Designing a nanobody against a PilZ domain-containing protein

The target is a PilZ domain-containing protein from Uliginosibacterium: MLDASDKEPDCSMLTQRERERRAALRRRIDWPLLVTRTTGELLACHAVDVSEEGLRLRSAHAFAPGSLLRLRLQIPGQGECILRSRVCYQVLESDSILTGVRFEQVPPQWGDWLRMAQRC

The starting nanobody, numbered sequentially along its chain: DVQLVESGGGLVQPGGSLRLSCAASGRGFRLLTMGWFRQAPGKEREFVVAIYRGGTTDDAVSLEGRFTISRDNAKNTVYLQINSLRPEDTAVYYCASSRFWGLEPLRYPEDYDYWGQGTLVTVSS

Structure prediction before any mutation:
């Protein structure tokens, strides 16, 4: 008996190796992104990969695991999308911080917009 | 490009206490997850305890709370307090760090990016 949902979105249950393996299933991008913290502060950064279930963003700022973020993502050719997301992890890089998030709420058109943008 | 140097190991009697230190050099110490592992002779490296950037800690249940990690970001130093020492605690203790910080615990050696050389703790009567 195996759970057929190997794509389960709960990032909190994954080892670092499993997260790296799953990252290979994401499309690399460089899309502008605004993040709203619970304090109301707006932070400009970039989404660097995306899937149906989440994205990774790169910024100079830390976002604590478990935090809820409101993302305003610019999708080339499609416009702006609002995504409610939860921080799963951060990885310190040389000049920046890579933050992985899982979506909790997406617009009804999200799948279609993602597929259309990825055709390019 | 992070260097870790442990100190504070030595010979102690059963029931005693010992405090190990791990000095870190390099950039970004305050952003790193820090952990302690140990390796008894002839055995695999085993997880002891970790402290994440947010201050949350995770310790091996089998060690019954005798091992406490803390960090001092101003001094780029991590500490391991070992209480109620037993002969089976005899091991080389390693400080390790990871660039990763998430909701999932980091309890395996492959989760860690940088390692110290180790410090020996010997517990004997």
């Amino acid at each position: 008996m195996l759970d057929a949902s190997d794509k389960e979105p709960d990032c909190s249950m994954l080892t670092q190796r499993e997260r790296e393996r799953r990252a290979a299933l994401r499309r690399r991008i460089d899309w502008p992104l605004l993040v709203t913290r619970t304090t109301g502060e707006l932070l400009a950064c970039h989404a660097v990969d995306v899937s149906e279930e989440g994205l990774r963003l790169r910024s100079a700022h830390a976002f604590a695991p478990g935090s809820l973020l409101r993302l305003r993502l610019q999708i080339p050719g499609q416009g702006e999308c609002i995504l409610r997301s939860r921080v799963c992890y951060q990885v310190l890089e040389s000049d920046s911080i890579l933050t992985g998030v899982r979506f909790e709420q997406v617009p009804p058109q999200w799948g279609d917009w993602l597929r259309m943008a990825q055709r390019c | 490009d992070v260097q870790l140097v442990e100190s504070g190991g030595g010979l102690v009697q059963p029931g005693g206490s010992l405090r190990l230190s791990c000095a870190a050099s390099g950039r970004g110490f305050r952003l790193l997850t820090m952990g302690w592992f140990r390796q008894a002779p002839g055995k695999e490296r085993e997880f002891v305890v970790a402290i994440y950037r947010g201050g949350t800690t995770d310790d091996a249940v089998s060690l019954e709370g005798r091992f406490t990690i803390s960090r001092d970001n101003a001094k780029n130093t991590v500490y391991l307090q070992i209480n109620s020492l037993r002969p089976e605690d005899t091991a080389v203790y390693y400080c390790a760090s990871s660039r990763f910080w998430g909701l999932e615990p980091l309890r395996y050696p492959e989760d860690y990016d940088y390692w110290g050389q180790g410090t020996l703790v010997t517990v004997s009567s």

All structures and outcomes here are model predictions, and none comes from an experiment.

Round 1 changes the binder's phenylalanine 100 to tyrosine. Phe100, in the CDR3 loop, rests against target Tyr89 and Val91. The edit is predicted to be binding-neutral. Tyr100 keeps Tyr89 and trades Val91 for Gln16, while binder Leu103 gains contact with target Cys88. Either aromatic ring seems to serve, and the starting design remains the running best.

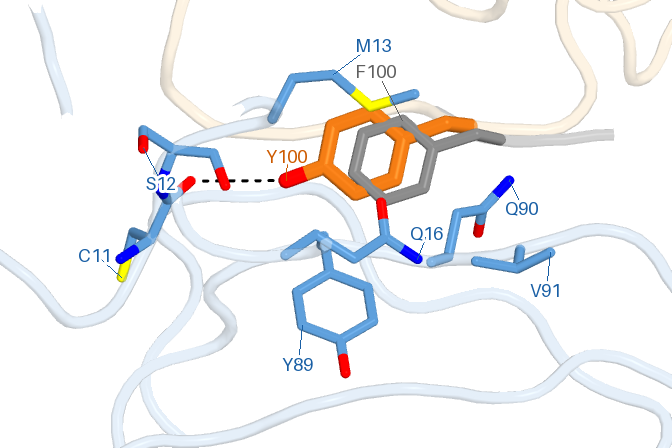
Phenylalanine 100 to tyrosine near target Tyr89 and Val91, with the old side chain gray, the new one orange and target residues blue. Dashes in these pictures mark polar contacts in a single prediction; the text follows the consensus of the predictions, so the two can differ.

Round 2 combines arginine 53 to glutamine, glutamate 104 to glycine and tyrosine 108 to histidine. Arg53, in CDR2, grazes target Ala62 and Gln90. In CDR3, Glu104 lies against target Ser12, Met13 and Leu14, and Tyr108 has no steady partner. The modelled complex is likely looser than with the running best, and its pose is uncertain. Losing the Glu104 side chain may matter, but no edit is isolated.

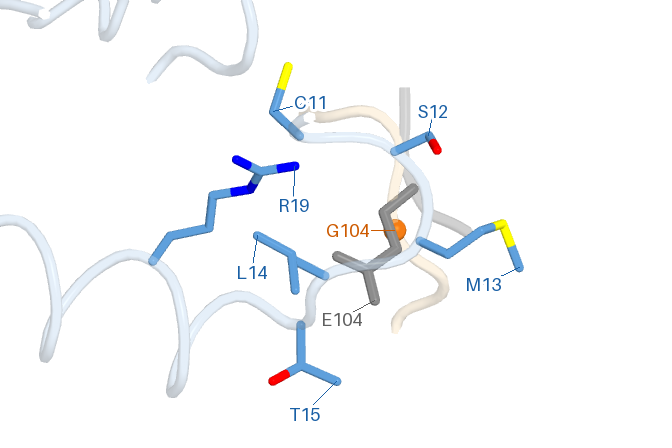
Glutamate 104 to glycine near target Ser12, Met13 and Leu14.

Round 3 examines arginine 99 to methionine. Arg99, in CDR3, touches target Val91 and hydrogen-bonds to the Leu92 backbone, both through its own backbone and through its side chain. Predicted binding is greatly diminished, and the binder cannot be placed reliably. Methionine offers a long chain but no side-chain hydrogen-bond donor, which probably explains the cost.

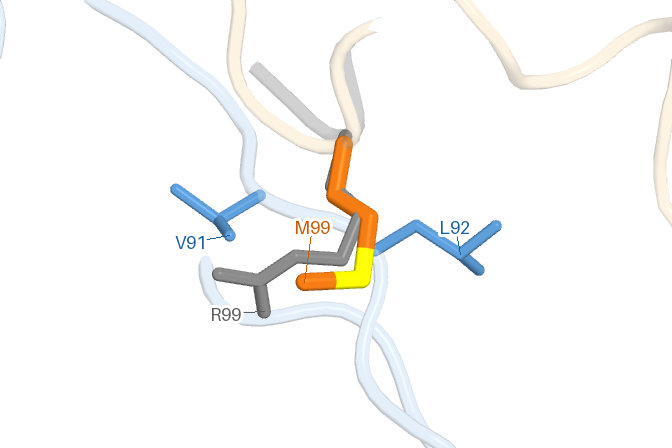
Arginine 99 to methionine, overlaid on the earlier pose, with target Val91 and Leu92.

Round 4 brings glycine 28 to asparagine, phenylalanine 100 to isoleucine and glycine 102 to serine. Gly28, in CDR1, brushes target Leu92, Phe100 covers Tyr89 and Val91, and Gly102, in CDR3, skims Pro65, Cys88 and Tyr89. The set is a predicted loss for binding. No dependable pose emerges, and either the missing ring or the replaced glycines could be responsible.

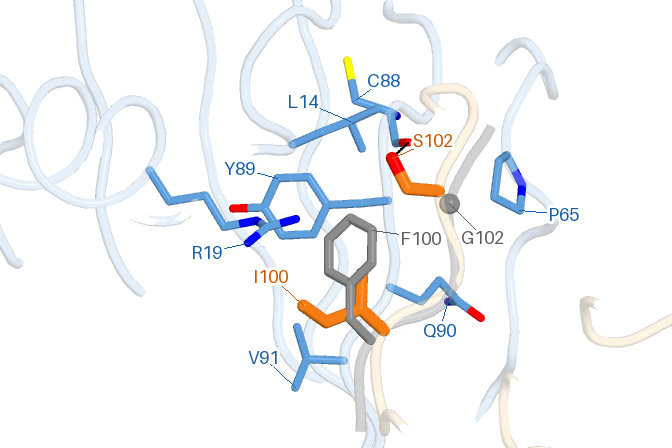
Phenylalanine 100 to isoleucine and glycine 102 to serine near target Pro65, Tyr89 and Val91.

Round 5 joins phenylalanine 100 to isoleucine with leucine 103 to arginine and aspartate 111 to asparagine, all in CDR3. Phe100 meets target Tyr89 and Val91, Leu103 touches Pro65 and pairs backbones with Cys88, and Asp111 just reaches Gln16. The complex is expected to be looser, with an unresolved pose. Removing a ring and putting charge beside a proline could both spoil nonpolar packing.

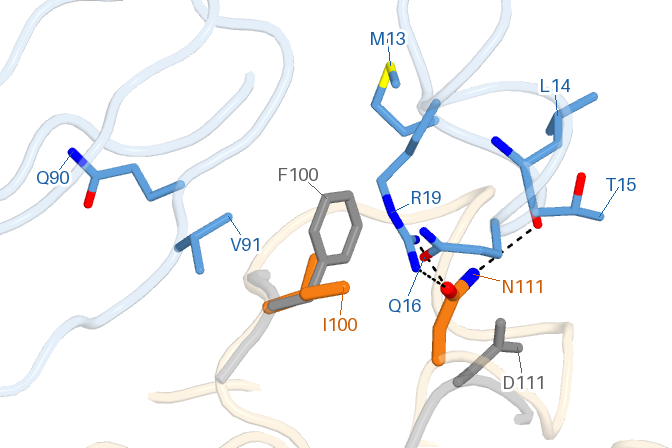
Phenylalanine 100 to isoleucine and aspartate 111 to asparagine near target Gln16 and Val91.

Round 6 examines glycine 102 to aspartate, where the binder passes lightly over target Pro65, Cys88 and Tyr89. Computed binding is sharply diminished, leaving no trustworthy pose. Position 102 lies between Trp101 and Leu103, whose backbones bond to target Gln90 and Cys88, so a charged side chain may disrupt a closely fitted stretch.

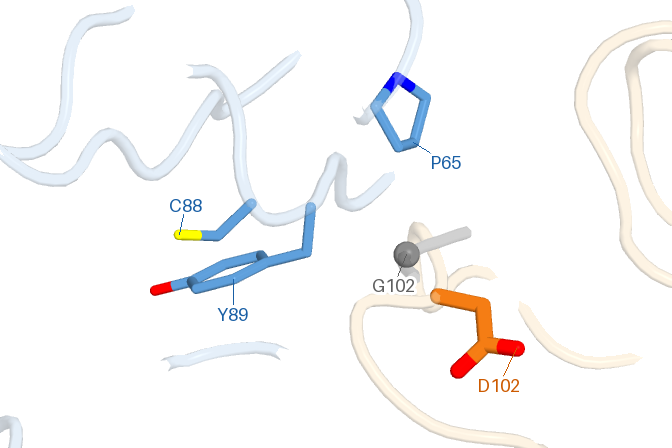
Glycine 102 to aspartate, overlaid on the earlier pose, with target Pro65, Cys88 and Tyr89.

Round 7 changes glycine 102 to phenylalanine, beside the same target residues. This is a predicted loss for binding, again without a reliable pose. Since charged and nonpolar replacements both cost, the position probably needs glycine's small size or backbone freedom.

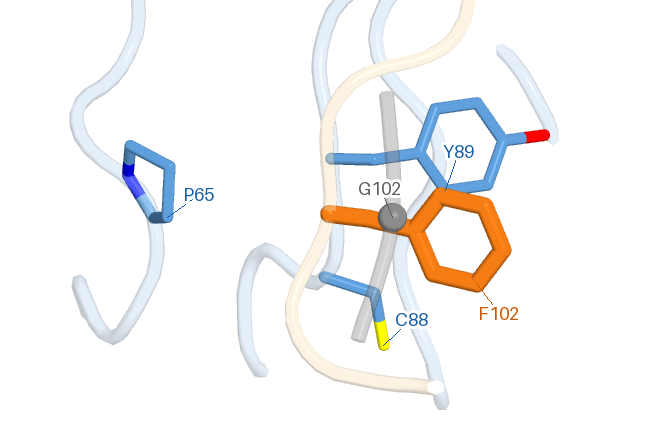
Glycine 102 to phenylalanine with target Pro65, Cys88 and Tyr89.

Round 8 changes glycine 28 to arginine. Gly28 makes only glancing contact with target Leu92. The modelled complex is likely tighter, and this variant becomes the running best. Arg28 lies along Leu92 and hydrogen-bonds to the backbone of target Glu93 and Ser94. Its length and donor groups appear well suited to this loop's carbonyls.

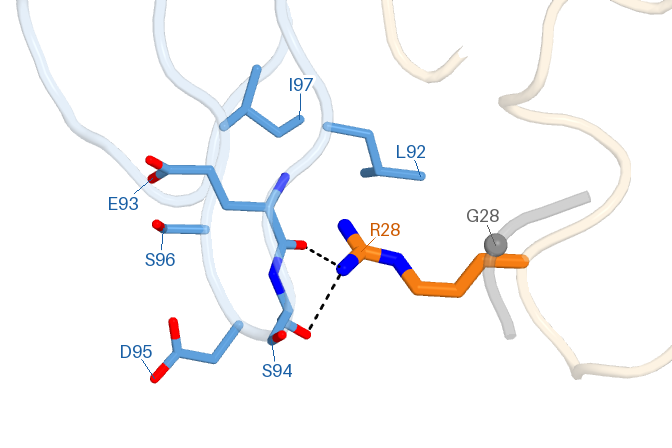
Glycine 28 to arginine with target Leu92, Glu93 and Ser94.

Round 9 examines threonine 33 to serine, at a CDR1 position without steady target contact. Predicted binding is essentially unaffected. Ser33 finds no partner either, so the lost methyl group probably matters little, and the running best keeps threonine.

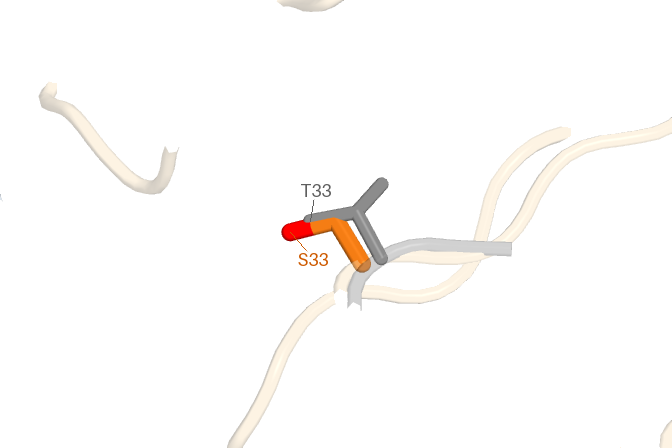
Threonine 33 to serine, with no target residue near enough to draw.

Round 10 takes arginine 53 to glutamine alone. In the running best, Arg53 hydrogen-bonds to target Gln90. The edit is a predicted gain for binding and is carried forward. Gln53 keeps that bond, and binder Trp101 now also rests on Gln90. The shorter, neutral amide may let the tryptophan settle. An edit from an unsuccessful combination, as in round 2, can thus help in another setting.

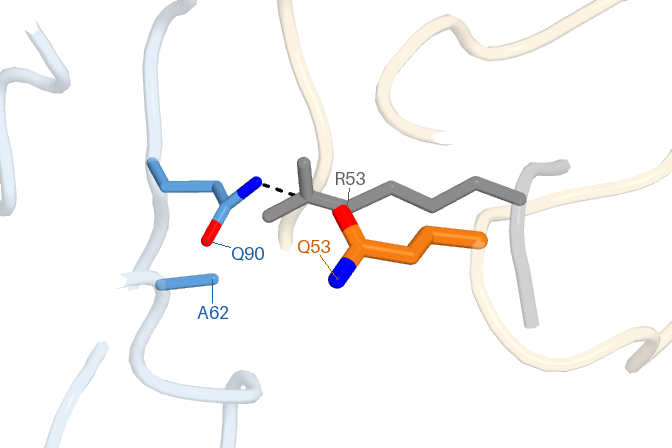
Arginine 53 to glutamine with target Ala62 and Gln90.

Round 11 changes aspartate 113 to tyrosine. Asp113, in CDR3, only grazes target Gln16. The complex is predicted to be looser than with the running best. Tyr113 just reaches target Ala4, the pose shifts, and binder Leu32 leaves target Leu92. The bulky ring may displace the binder while gaining little itself.

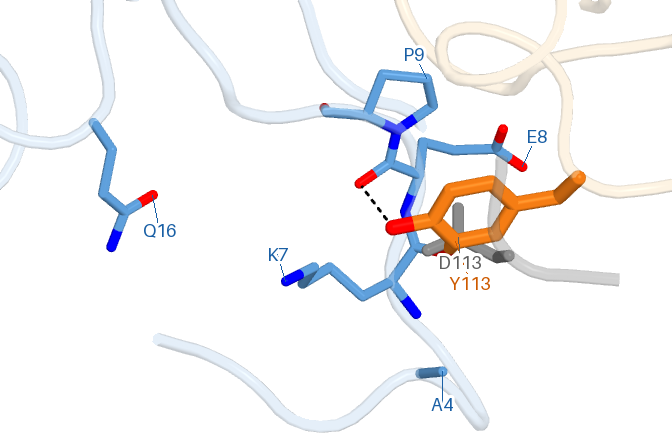
Aspartate 113 to tyrosine near target Ala4 and Gln16.

Round 12 revisits phenylalanine 100 to tyrosine, with Phe100 now touching target Arg19, Tyr89 and Val91. Computed binding is about unchanged, and the edit is not kept. Tyr100 contacts target Met13 and Tyr89, suggesting that the ring against Tyr89 matters more than its other neighbours.

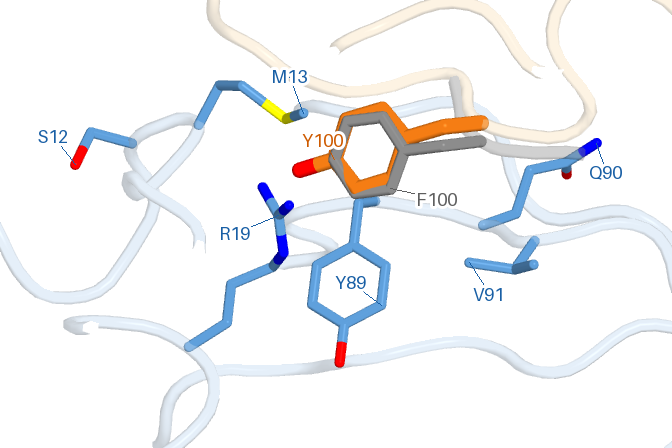
Phenylalanine 100 to tyrosine near target Met13, Arg19 and Tyr89.

Round 13 combines leucine 32 to isoleucine, phenylalanine 100 to tyrosine and tyrosine 108 to arginine. Leu32, in CDR1, sits on target Leu92, Phe100 meets Arg19, Tyr89 and Val91, and Tyr108 has no steady contact. The set is predicted to be binding-neutral, so the running best stands. Ile32 only brushes Leu92, Tyr100 swaps Arg19 for Met13, and Arg108 stays free. Binder Arg28 leaves Leu92 but bonds to the target's Ser96 backbone, and binder Asp111 gains Met13. These gains and losses may cancel.

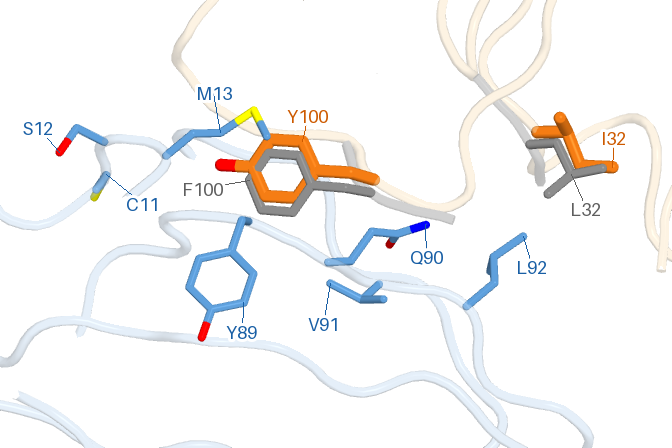
Leucine 32 to isoleucine and phenylalanine 100 to tyrosine near target Met13, Tyr89 and Leu92.

Round 14 changes leucine 103 to tryptophan. Leu103 nestles among target Cys11, Pro65 and Cys88, pairing backbones with Cys88. The modelled complex is likely far looser, and no pose is dependable. The site seems to fit a medium nonpolar side chain, and an indole may be too large to allow the backbone pairing.

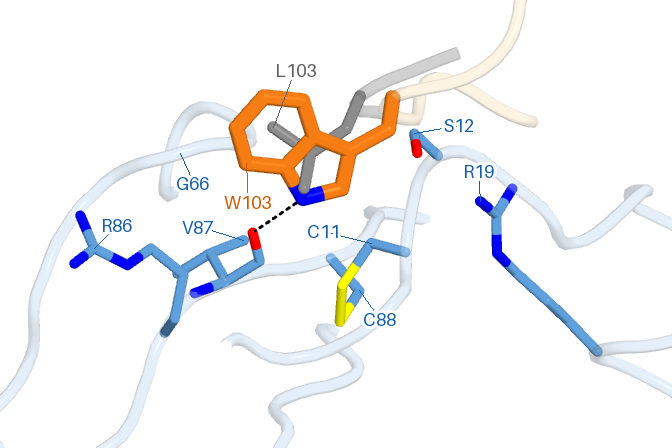
Leucine 103 to tryptophan near target Cys11, Val87 and Cys88.

Round 15 examines phenylalanine 100 to tyrosine, tyrosine 108 to arginine and aspartate 111 to glutamate. Phe100 touches target Arg19, Tyr89 and Val91, Tyr108 lacks a steady partner, and Asp111 skims Thr15 and Gln16. Predicted binding is enhanced, and all three edits enter the running best. The pose shifts, with Tyr100 against target Lys7 and Tyr89, and Arg108 and Glu111 just reaching Met13. Glu111 is the newly tried edit, but it is not isolated, and these light contacts do not explain the gain.

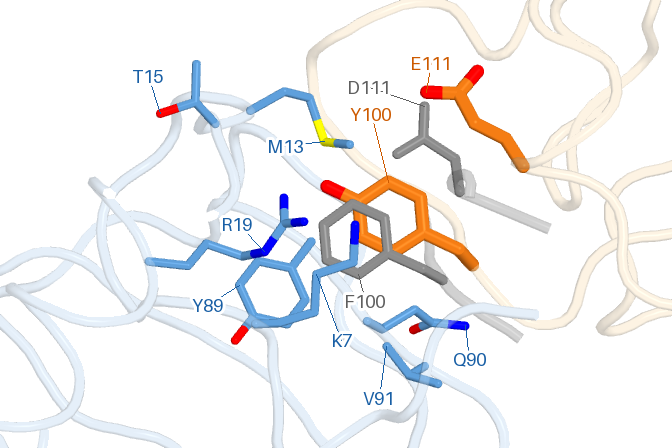
Phenylalanine 100 to tyrosine and aspartate 111 to glutamate near target Lys7, Met13 and Tyr89.

Round 16 combines arginine 28 to threonine, tyrosine 100 to phenylalanine and leucine 103 to glycine. Arg28 holds target Leu92, Glu93 and Ser94, Tyr100 meets Lys7 and Tyr89, and Leu103 contacts Cys11, Pro65 and Cys88. Together they are a large predicted loss for binding. Thr28 keeps Leu92 without the hydrogen bonds, and Phe100 returns to Arg19, Tyr89 and Val91. In a shifted pose, Gly103 leaves Cys88 and, with binder Glu104, bonds to the target's Ser12 backbone, while Gln53 loses target Gln90. Several anchors vanish together, probably compounding the cost.

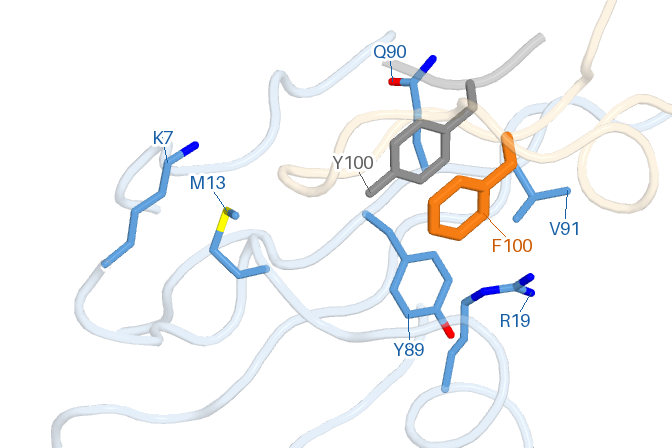
Tyrosine 100 to phenylalanine near target Arg19, Tyr89 and Val91.

The best design overall comes from round 15 and carries Arg28, Gln53, Tyr100, Arg108 and Glu111. It is predicted to bind far better than the start, with a confidently modelled interface: DVQLVESGGGLVQPGGSLRLSCAASGRRFRLLTMGWFRQAPGKEREFVVAIYQGGTTDDAVSLEGRFTISRDNAKNTVYLQINSLRPEDTAVYYCASSRYWGLEPLRRPEEYDYWGQGTLVTVSS

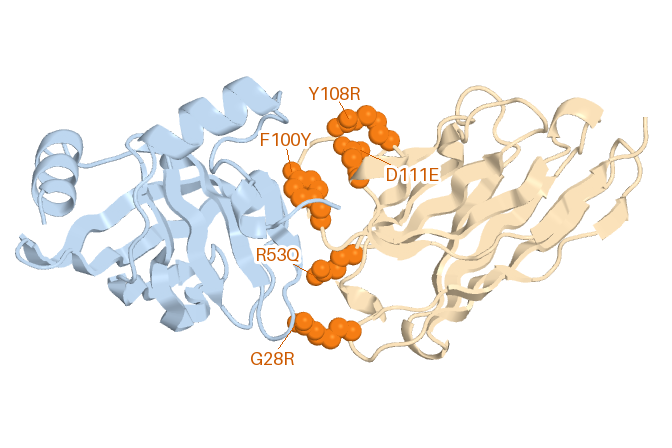
The final complex, with the target pale blue, the binder pale orange and side chains that differ from the start as orange spheres.

The predictions favor a binder whose CDR3 runs along the target strand from Cys88 to Leu92, with backbone hydrogen bonds from binder positions 99, 101 and 103. Within that stretch they favor arginine at 99, phenylalanine or tyrosine at 100 against target Tyr89, glycine at 102 and leucine at 103. Trp101, never varied, covers target Ala64, Pro65 and Gln90. Around this core, the favored choices are arginine at 28 for the target's Glu93 and Ser94 backbone and glutamine at 53 for Gln90, with binder Leu31 and Leu32 resting on target Leu92. Arg108 and Glu111 are supported only together with Tyr100. The predictions argue against removing the side-chain donors at 99, adding a side chain at 102, or placing a bulky ring at 103 or 113.